# Side-chain requirements at a minibinder site on a Gammaproteobacterial beta family protein

The target was a beta family protein from Gammaproteobacteria; the sequence used may be one domain of it. The binder was a minibinder of 64 residues.

Target sequence: MSQHQYYPQLKWKPAEYESLMLLDQTTLSGFTPIITIPDIDWDYENECYKKSLSSYLSDFGINLAASWKANRPVLLDVKYLDKHGSSRHHPLDMCIQDARVNGKEIIPVVSPAYSQTIYMLFNAT

Starting binder sequence: QLPFDFSFEKEPIIIEVFDEEDNLIKEIEGTFPKSKDYTVLYIEEWDEDLGPPLNIGKVKKKLQ

Co-folded model of the target and the binder:
Amino acid sequence: MSQHQYYPQLKWKPAEYESLMLLDQTTLSGFTPIITIPDIDWDYENECYKKSLSSYLSDFGINLAASWKANRPVLLDVKYLDKHGSSRHHPLDMCIQDARVNGKEIIPVVSPAYSQTIYMLFNAT
Amino acid sequence: QLPFDFSFEKEPIIIEVFDEEDNLIKEIEGTFPKSKDYTVLYIEEWDEDLGPPLNIGKVKKKLQ
Repeated sequence: MSQHQYYPQLKWKPAEYESLMLLDQTTLSGFTPIITIPDIDWDYENECYKKSLSSYLSDFGINLAASWKANRPVLLDVKYLDKHGSSRHHPLDMCIQDARVNGKEIIPVVSPAYSQTIYMLFNAT
Repeated sequence: QLPFDFSFEKEPIIIEVFDEEDNLIKEIEGTFPKSKDYTVLYIEEWDEDLGPPLNIGKVKKKLQ
């Protein structure tokens, strides 16, 4: 029996993720979002990123808990942030841990196009 | 090349992408491979260009 579920793509921006707060539980039971976190904005005047990775992601878990009221995991794609990470401080791990502290579970999205660094998280343990 | 030992024995899923007029525009096949400590969604041909933004009216209509 094939299982077809609705997987809307959602950019991790307040205008989009705050809309999830408006959904009743019947609606929430019928889909799972694929959340994509956009890259950190580049500051062209100062030739640097506008935020550190830690600052950019500091409220991820709190905002996820406030907006996604279902108990099942969300799907998360951090491919635009991979370049900001290292093996010890990777954005995917940051998001997973912060979500868990706030009672939410993550299933990461992976693809052959992603850098090798993201896959090190799955082999390190 | 993927640097980990994943099992791909789980049933694949089909992710259906709809436009704002409720037309199916794309089907993407995904699998949920599992390693010792992780389950992930693996998508061979994940498009970097996102589809239409989330539309709550469309979500509710789809679920009726």

The site posed a mixed chemical problem. Target strands carrying Ile34, Leu75 and the run from Ile106 to Val110 offered an oily surface along with backbone groups that need hydrogen-bonding partners. Around them stood the aromatic residues Tyr6, Tyr7, Tyr80, Tyr119 and Phe122, and charged residues including Asp77, Lys79 and Arg100. A binder therefore had to cover greasy surface without stranding polar groups or placing like charges together. All structures and all verdicts on binding below were computed, not measured. The starting binder could not be placed on the target with confidence, so its contacts were unknown.

Each mutant below was built from the current lead, which at the outset was the starting binder.

## 1. Positions 39, 41 and 54

This mutant carried serine in place of Thr39, phenylalanine in place of Leu41 and arginine in place of Leu54. The first two positions lie in the binder's third strand and the last in a loop. What the old residues touched was not known.

Applied to this binder, the three mutations together were predicted to be detrimental to binding the target, and the starting binder remained the current lead. The mutant had no reliable pose either. Arginine puts a charge where leucine was oily, which may have contributed, but the three effects cannot be separated.

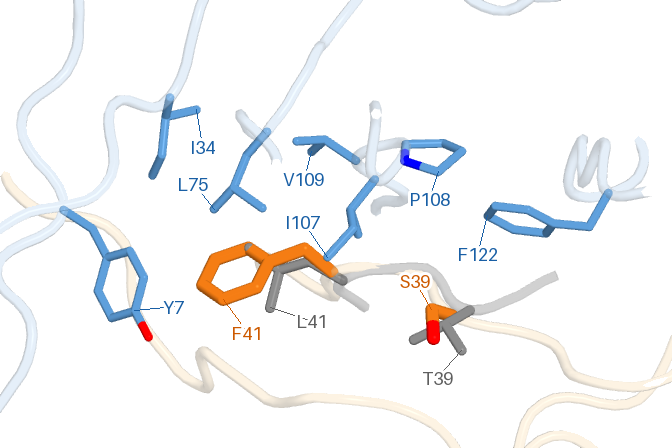
Phenylalanine in place of Leu41 and serine in place of Thr39, with the old side chains gray, the new ones orange and target residues, including Leu75, Ile107 and Val109, blue. Throughout, dashed lines are the polar contacts of just the one model drawn; some don't hold up in repeat predictions, and the text doesn't count them.

## 2. Positions 5, 55 and 57

Serine replaced both Asp5 and Asn55, which lie in loops, and leucine replaced Gly57 in the fourth strand. The old contacts were again unknown.

When these mutations were introduced into the current lead, predicted binding to the target declined, and the lead was unchanged. No trustworthy pose was available for the mutant. Losing the negative charge of Asp5 is one possible cause, but nothing in the models singles it out.

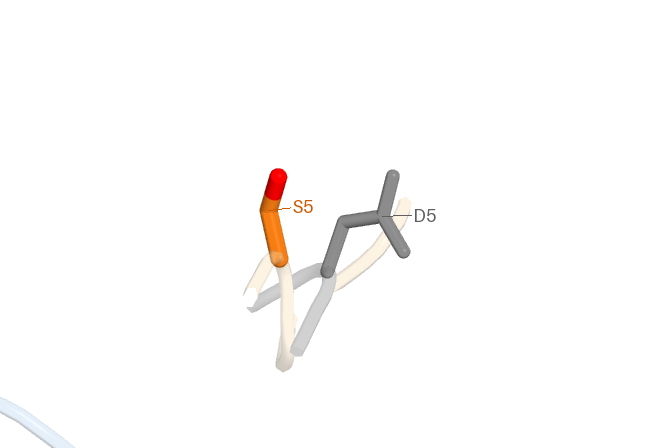
Serine in place of Asp5, with the old binder laid onto the new pose; no target residue is close enough to be drawn.

## 3. Positions 51 and 60

Arginine replaced Gly51, in a loop, and Lys60, in the fourth strand. The first mutation added a long, positively charged side chain where there had been none; the second kept the charge. Neither old residue had known contacts.

The double arginine mutant against the current lead: predicted stronger. It became the new lead, and this time a pose could be modelled. The contacts do not explain the gain: Arg51 sat near the target's Lys11, a pairing of like charges, and Arg60 made no lasting contact.

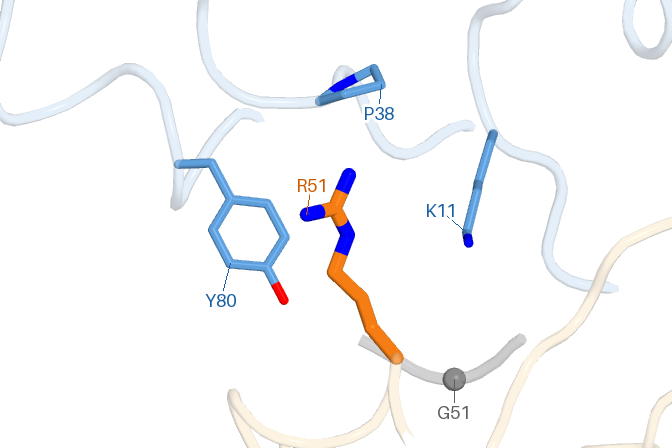
Arginine in place of Gly51, with the old binder laid onto the new pose and the target's Lys11, Pro38 and Tyr80 drawn.

## 4. Positions 1, 6, 44 and 50

Four loop residues changed: asparagine in place of Gln1, glutamine in place of Phe6, aspartate in place of Glu44 and methionine in place of Leu50. In the current lead, Phe6 rested against the target's Phe122 and Glu44 against Pro112. Gln1 only grazed Gln116 and Tyr119, and Leu50 did little more at Gln9.

The quadruple mutant was scored against the current lead, and its predicted binding was judged worse. It was not carried forward, and its own contacts could not be modelled reliably. Glutamine is polar and lacks the ring that Phe6 had set against Phe122, a plausible but unisolated cost.

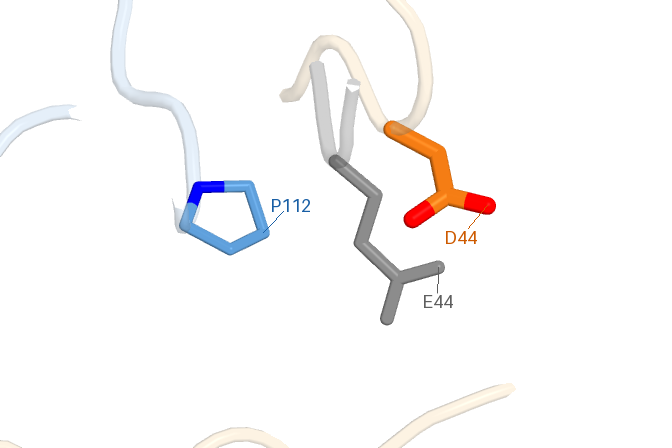
Aspartate in place of Glu44, near the target's Pro112.

## 5. Positions 38, 41 and 43

Three third-strand residues changed: phenylalanine in place of Tyr38, methionine in place of Leu41 and valine in place of Ile43. The side chain of Tyr38 hydrogen-bonded to the backbone of the target's Leu121, and its ring lay against Phe122. Leu41 covered Leu75 and Val109 while pairing backbone to backbone with Pro108 and Val110. Ile43 paired in the same way with Val110, and its backbone also bonded to Ser111.

Applied to this binder, the triple mutation was predicted to be strongly detrimental to binding the target, and the lead stood. No dependable pose emerged. Phenylalanine keeps the ring of Tyr38 but loses its hydroxyl, and with it any such hydrogen bond; this may be part of the loss.

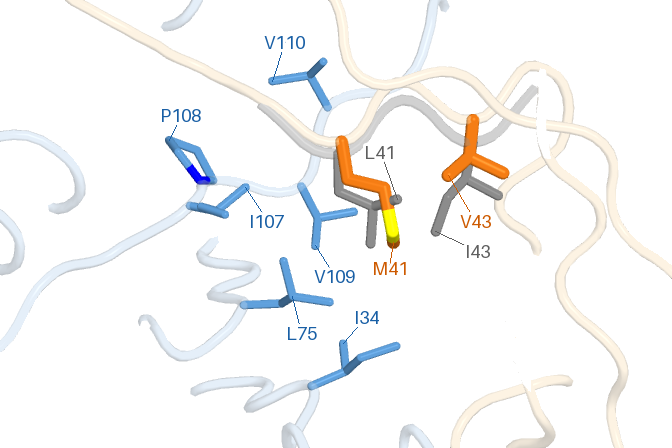
Methionine in place of Leu41 and valine in place of Ile43, among target residues including Leu75, Pro108, Val109 and Val110.

## 6. Positions 37 and 59

Lysine replaced Asp37, in a loop, and isoleucine replaced Val59, in the fourth strand. Neither old residue held a lasting contact with the target.

When the pair was introduced into the current lead, predicted binding declined, so the lead was retained. The mutant's pose was unreliable, and the contacts do not explain the result. The reversal of charge at position 37 is the more drastic change, though its effect was not isolated.

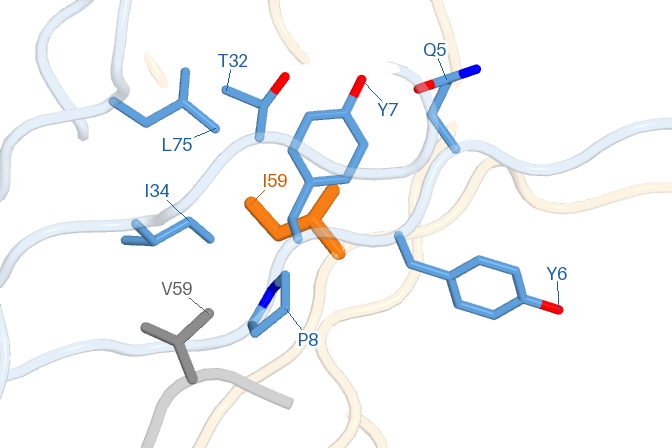
Isoleucine in place of Val59, with the mutant laid onto the earlier pose near the target's Tyr6, Tyr7, Ile34 and Leu75.

## 7. Positions 3, 13, 16 and 61

This mutant had lysine in place of Pro3 (loop), methionine in place of Ile13 and leucine in place of Glu16 (both first strand), and serine in place of Lys61 (fourth strand). Pro3 rested against the target's Phe122, and Ile13 brushed Tyr7. Glu16 and Lys61 had no stable contacts.

The quadruple mutant against the current lead: predicted far weaker. The lead did not change, and the mutant's contacts could not be resolved. Lysine brings a charge to a spot where nonpolar Pro3 met an aromatic ring, which probably suits it less well.

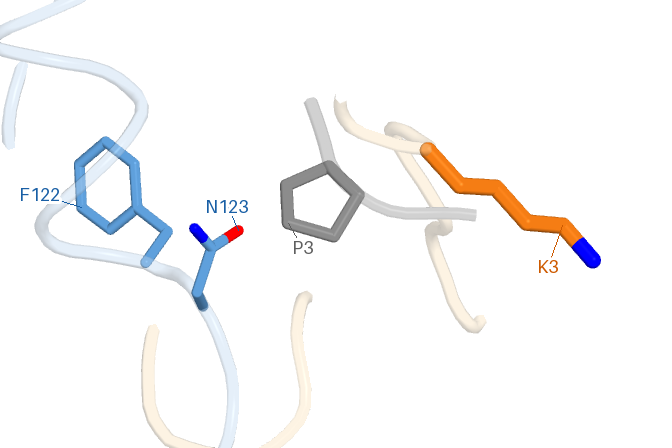
Lysine in place of Pro3, with the mutant laid onto the earlier pose near the target's Phe122 and Asn123.

## 8. Positions 32, 42, 47 and 51

Tryptophan took the place of Phe32 (second strand), isoleucine of Tyr42 (third strand), methionine of Asp47 and leucine of Arg51 (both loop). Phe32 lay against the target's Tyr7 and Ile107, and Tyr42 against Val110 and Pro112. Asp47 made no steady contact, and Arg51 still sat near Lys11.

The mutant was scored against the current lead, and its predicted binding was judged much worse. The lead carried on. No reliable pose was obtained, but isoleucine lacks the aromatic ring that Tyr42 had placed on Val110 and Pro112, which may have weakened that patch.

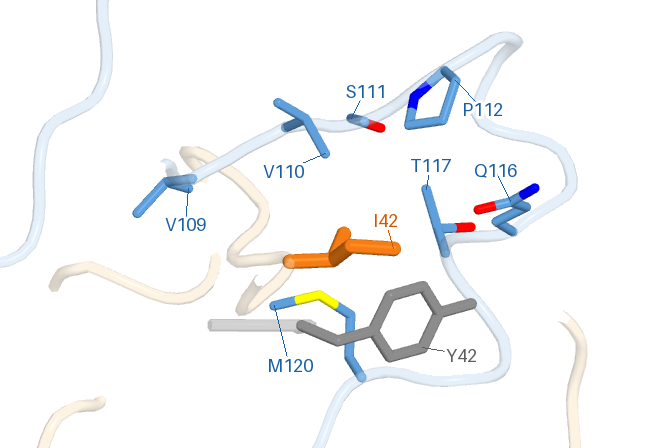
Isoleucine in place of Tyr42, near target residues including Val110, Ser111 and Pro112.

## 9. Positions 6 and 57

Tryptophan replaced Phe6 in its loop, and arginine replaced Gly57 in the fourth strand. Phe6 lay on the target's Phe122, while Gly57 had no lasting contact.

Applied to this binder, the two mutations were predicted to be detrimental to binding the target, and the lead was kept. The mutant could not be placed confidently. Tryptophan preserves aromaticity but is larger than phenylalanine, so crowding is possible; the arginine may equally be responsible.

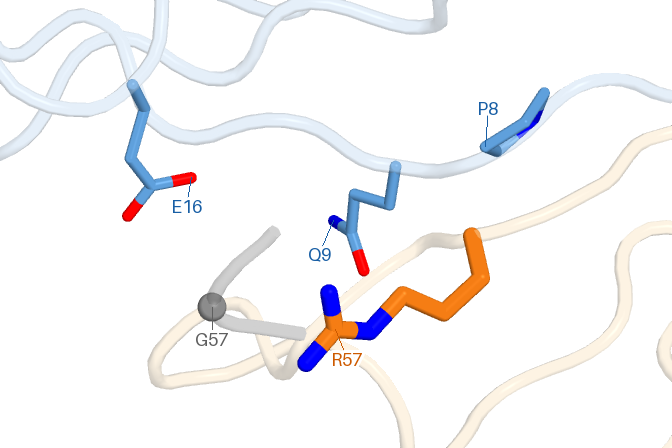
Arginine in place of Gly57, with the mutant laid onto the earlier pose near the target's Pro8, Gln9 and Glu16.

## 10. Positions 6, 43, 50 and 56

Tyrosine replaced Phe6 and Ile43, asparagine replaced Leu50, and histidine replaced Ile56 in the fourth strand. Phe6 covered the target's Phe122, the backbone of Ile43 bonded to Val110 and Ser111, and Leu50 skimmed Gln9. Ile56 had no steady partner.

When these mutations were introduced into the current lead, predicted binding fell sharply, and the lead was unchanged. The new contacts were not reliably modelled. Tyrosine is much bulkier than isoleucine, which may have disturbed the strand at position 43, but the mutations were not tested apart.

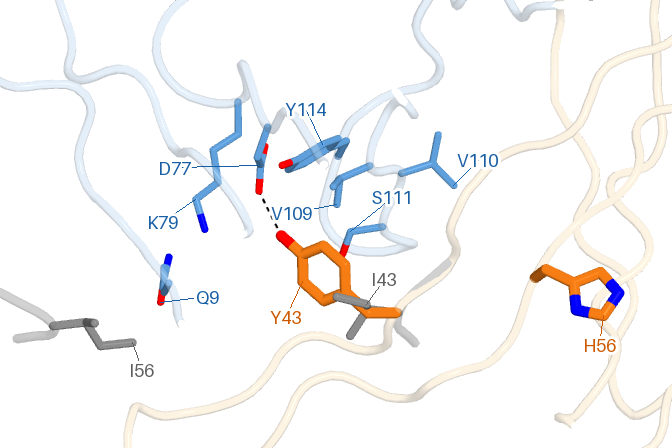
Tyrosine in place of Ile43 and histidine in place of Ile56, near target residues including Gln9, Val109, Val110 and Ser111.

## 11. Positions 6, 57 and 59

Valine replaced Phe6, tyrosine replaced Gly57 and isoleucine replaced Val59. Phe6 was in contact with the target's Phe122; the two fourth-strand residues had no lasting contacts.

The triple mutant against the current lead: predicted far stronger. It became the new lead. Tyr57 now paired backbone to backbone with the target's Tyr7 and covered Tyr7 and Ile34, while Ile59 also lay against Tyr7. Val6 touched nothing steadily. The pose shifted, bringing Phe4 against Tyr119 and Phe122 and moving Pro3 from Phe122 to Tyr119. The added nonpolar and aromatic surface at 57 and 59 probably helped, although isoleucine at 59 had earlier been part of a losing pair.

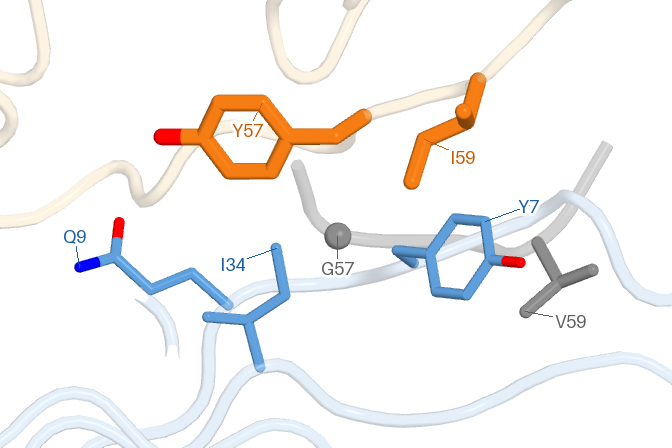
Tyrosine in place of Gly57 and isoleucine in place of Val59, with the old binder laid onto the new pose near the target's Tyr7, Gln9 and Ile34.

## 12. Positions 5, 54 and 57

Histidine replaced Asp5, tyrosine replaced Leu54 and phenylalanine replaced Tyr57. Asp5 touched the target's Asn123, bonded to it through its backbone, and used its side chain to bond to the backbone of Ala124. Leu54 lay on Gln9, and Tyr57 held its contacts with Tyr7 and Ile34.

The mutant was scored against the current lead, and its predicted binding was judged much worse; the lead was retained. Tyr54 gained contacts with Gln9, Lys11 and Glu16, including a hydrogen bond to Glu16. Phe57 kept the backbone pairing and Ile34 but covered Gln9 instead of Tyr7. His5 lost every steady contact, which may have outweighed the gains.

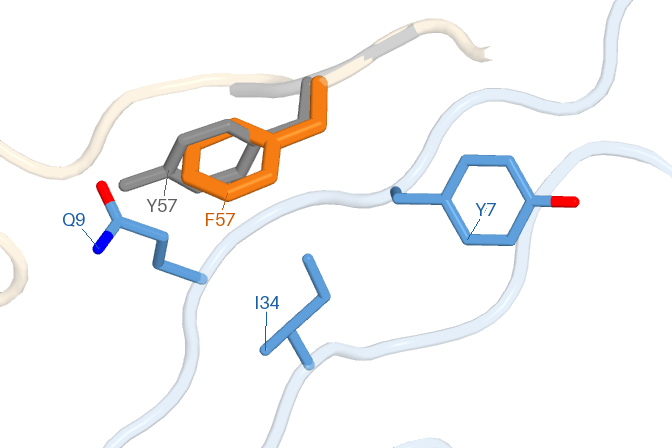
Phenylalanine in place of Tyr57, near the target's Tyr7, Gln9 and Ile34.

## 13. Positions 8, 38, 42 and 58

Isoleucine replaced Phe8 (loop), methionine replaced Tyr38, histidine replaced Tyr42 (both third strand) and phenylalanine replaced Lys58 (fourth strand). Phe8 lay on the target's Phe122. Tyr38 covered Leu121 and Phe122 and bonded to the backbone of Leu121. Tyr42 spanned Val110, Ser111, Pro112 and Tyr119, and Lys58 rested on Tyr6.

Applied to this binder, the four mutations were predicted to be strongly detrimental to binding the target, and the lead stood. Ile8 lost Phe122. Met38 reached Ile96, Pro108 and Phe122 but gave up the hydrogen bond, as a side chain without a hydroxyl would. His42 kept most of its neighbors and bonded to Tyr119, and Phe58 stayed on Tyr6. The pose also shifted, costing Asp5 its contacts with Asn123, so no single cause stands out.

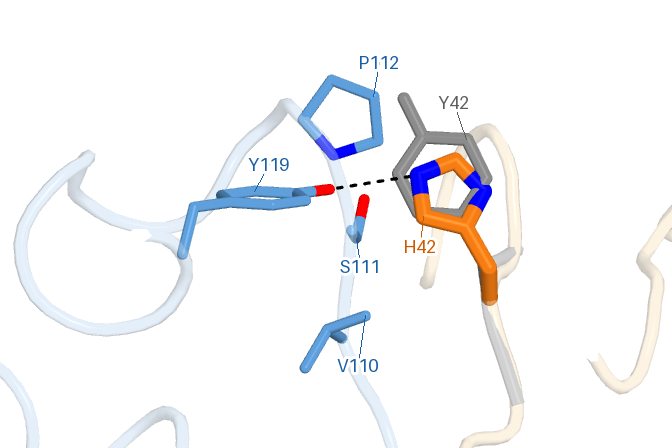
Histidine in place of Tyr42, near the target's Val110, Ser111, Pro112 and Tyr119.

## 14. Positions 38 and 43

Lysine replaced Tyr38 and proline replaced Ile43. Tyr38 had the contacts with Leu121 and Phe122 just described. Ile43 covered the target's Val109, and its backbone bonded to Val110 and Ser111.

When both were introduced into the current lead, predicted binding declined steeply, and the lead was unchanged. The mutant had no dependable pose. Proline is poorly suited to backbone hydrogen bonding within a strand, a likely problem at 43, but the loss of the tyrosine ring at 38 may matter as much.

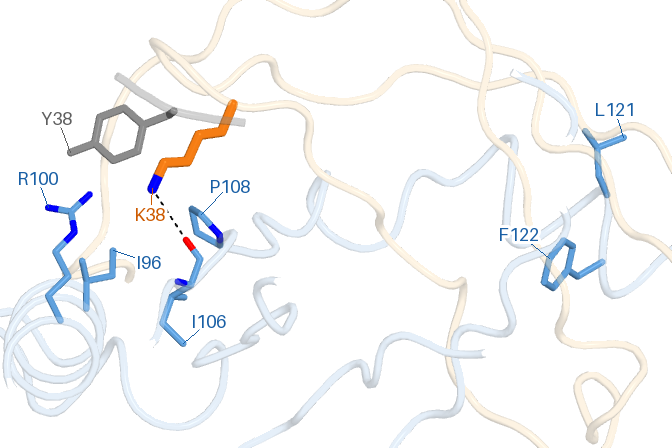
Lysine in place of Tyr38, near target residues including Ile96, Arg100, Leu121 and Phe122.

## 15. Positions 6, 49 and 57

Phenylalanine replaced Val6, threonine replaced Asp49 and glycine replaced Tyr57, so positions 6 and 57 returned to their starting residues. Val6 had no steady contact, Asp49 lightly touched the target's Gln9, Lys79 and Tyr80, and Tyr57 paired with Tyr7 and covered Ile34.

The triple mutant against the current lead: predicted far weaker. It was dropped, and its pose was unreliable. Glycine has no side chain with which to cover Tyr7 and Ile34, a probable contributor to the loss.

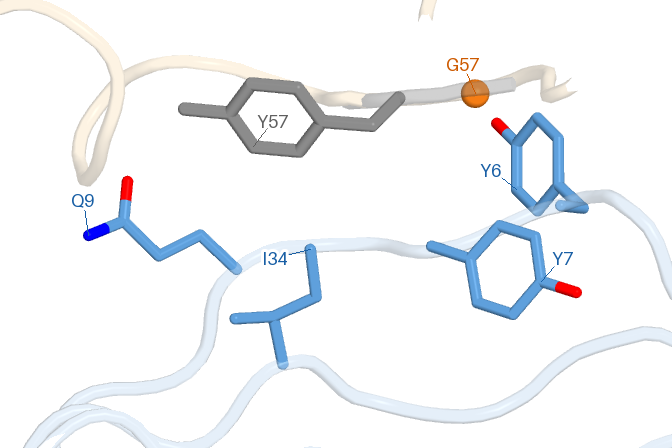
Glycine in place of Tyr57, with the mutant laid onto the earlier pose near the target's Tyr6, Tyr7, Gln9 and Ile34.

## 16. Positions 35, 48, 56 and 57

Asparagine replaced Ser35 (second strand), aspartate replaced Glu48 (loop), tyrosine replaced Ile56 and leucine replaced Tyr57 (both fourth strand). Ser35 had no steady contact. The backbone of Glu48 bonded to the target's Lys79, Ile56 lay on Tyr6 and Pro8, and Tyr57 held Tyr7 and Ile34.

The quadruple mutant was scored against the current lead, and its predicted binding was judged better. It became the new lead. Asp48 formed a salt bridge with Lys79 and a hydrogen bond to Tyr80, a favorable meeting of opposite charges that may account for part of the gain. Tyr56 kept Tyr6 but not Pro8, Leu57 kept the backbone pairing and Ile34, and Asn35 only skimmed Phe122. Elsewhere, Arg51 gained a salt bridge with Asp77, while Trp46 lost its contacts with Ile34 and Val109.

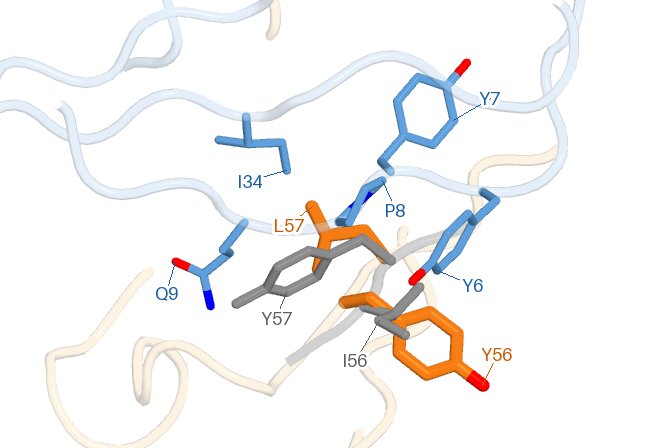
Leucine in place of Tyr57 and tyrosine in place of Ile56, near the target's Tyr6, Tyr7, Pro8, Gln9 and Ile34.

## The overall best design

This last mutant was the best of the series, and its predicted binding was far stronger than that of the starting binder.

Final binder sequence: QLPFDVSFEKEPIIIEVFDEEDNLIKEIEGTFPKNKDYTVLYIEEWDDDLRPPLNYLKIRKKLQ

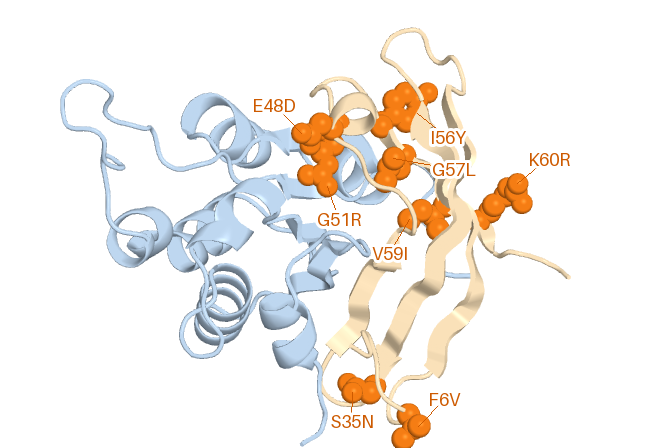
The whole final complex, with the target pale blue, the binder pale orange and the side chains that differ from the start shown as orange spheres.

## What this target wants from a binder

The predictions favor a binder whose third strand pairs with the target's strand from Pro108 to Val110. Leu41 and Ile43 carried that pairing and covered Val109; every mutant that changed either was predicted to be worse, whether the newcomer was larger, similar in size or proline. Tyrosine was favored at 38, where it combined a ring on Phe122 with a hydrogen bond to the Leu121 backbone, and at 42, where it covered Val110, Pro112 and Tyr119. Because these changes always came in company, the evidence for each position is suggestive, not isolated.

On the fourth strand, position 57 favored a side chain that covers Ile34 while the backbone pairs with Tyr7. Tyrosine and then leucine appeared in improved designs, although leucine had also appeared in an early losing mutant. Isoleucine at 59 and tyrosine at 56 added contacts with Tyr7 and Tyr6. Near the loops, nonpolar Pro3, Phe4 and Phe8 served Tyr119 and Phe122, and Asp5 seemed worth keeping.

Charge should match its surroundings: an acid at 48 faces Lys79, and arginine at 51 can reach Asp77, though it also lies near Lys79. The predictions advise against lysine at 3, 37 or 38, proline at 43 and glycine or arginine at 57, always with the caution that none was tested alone. Position 6 remains unexplained: valine came with a large predicted gain, yet it made no steady contact.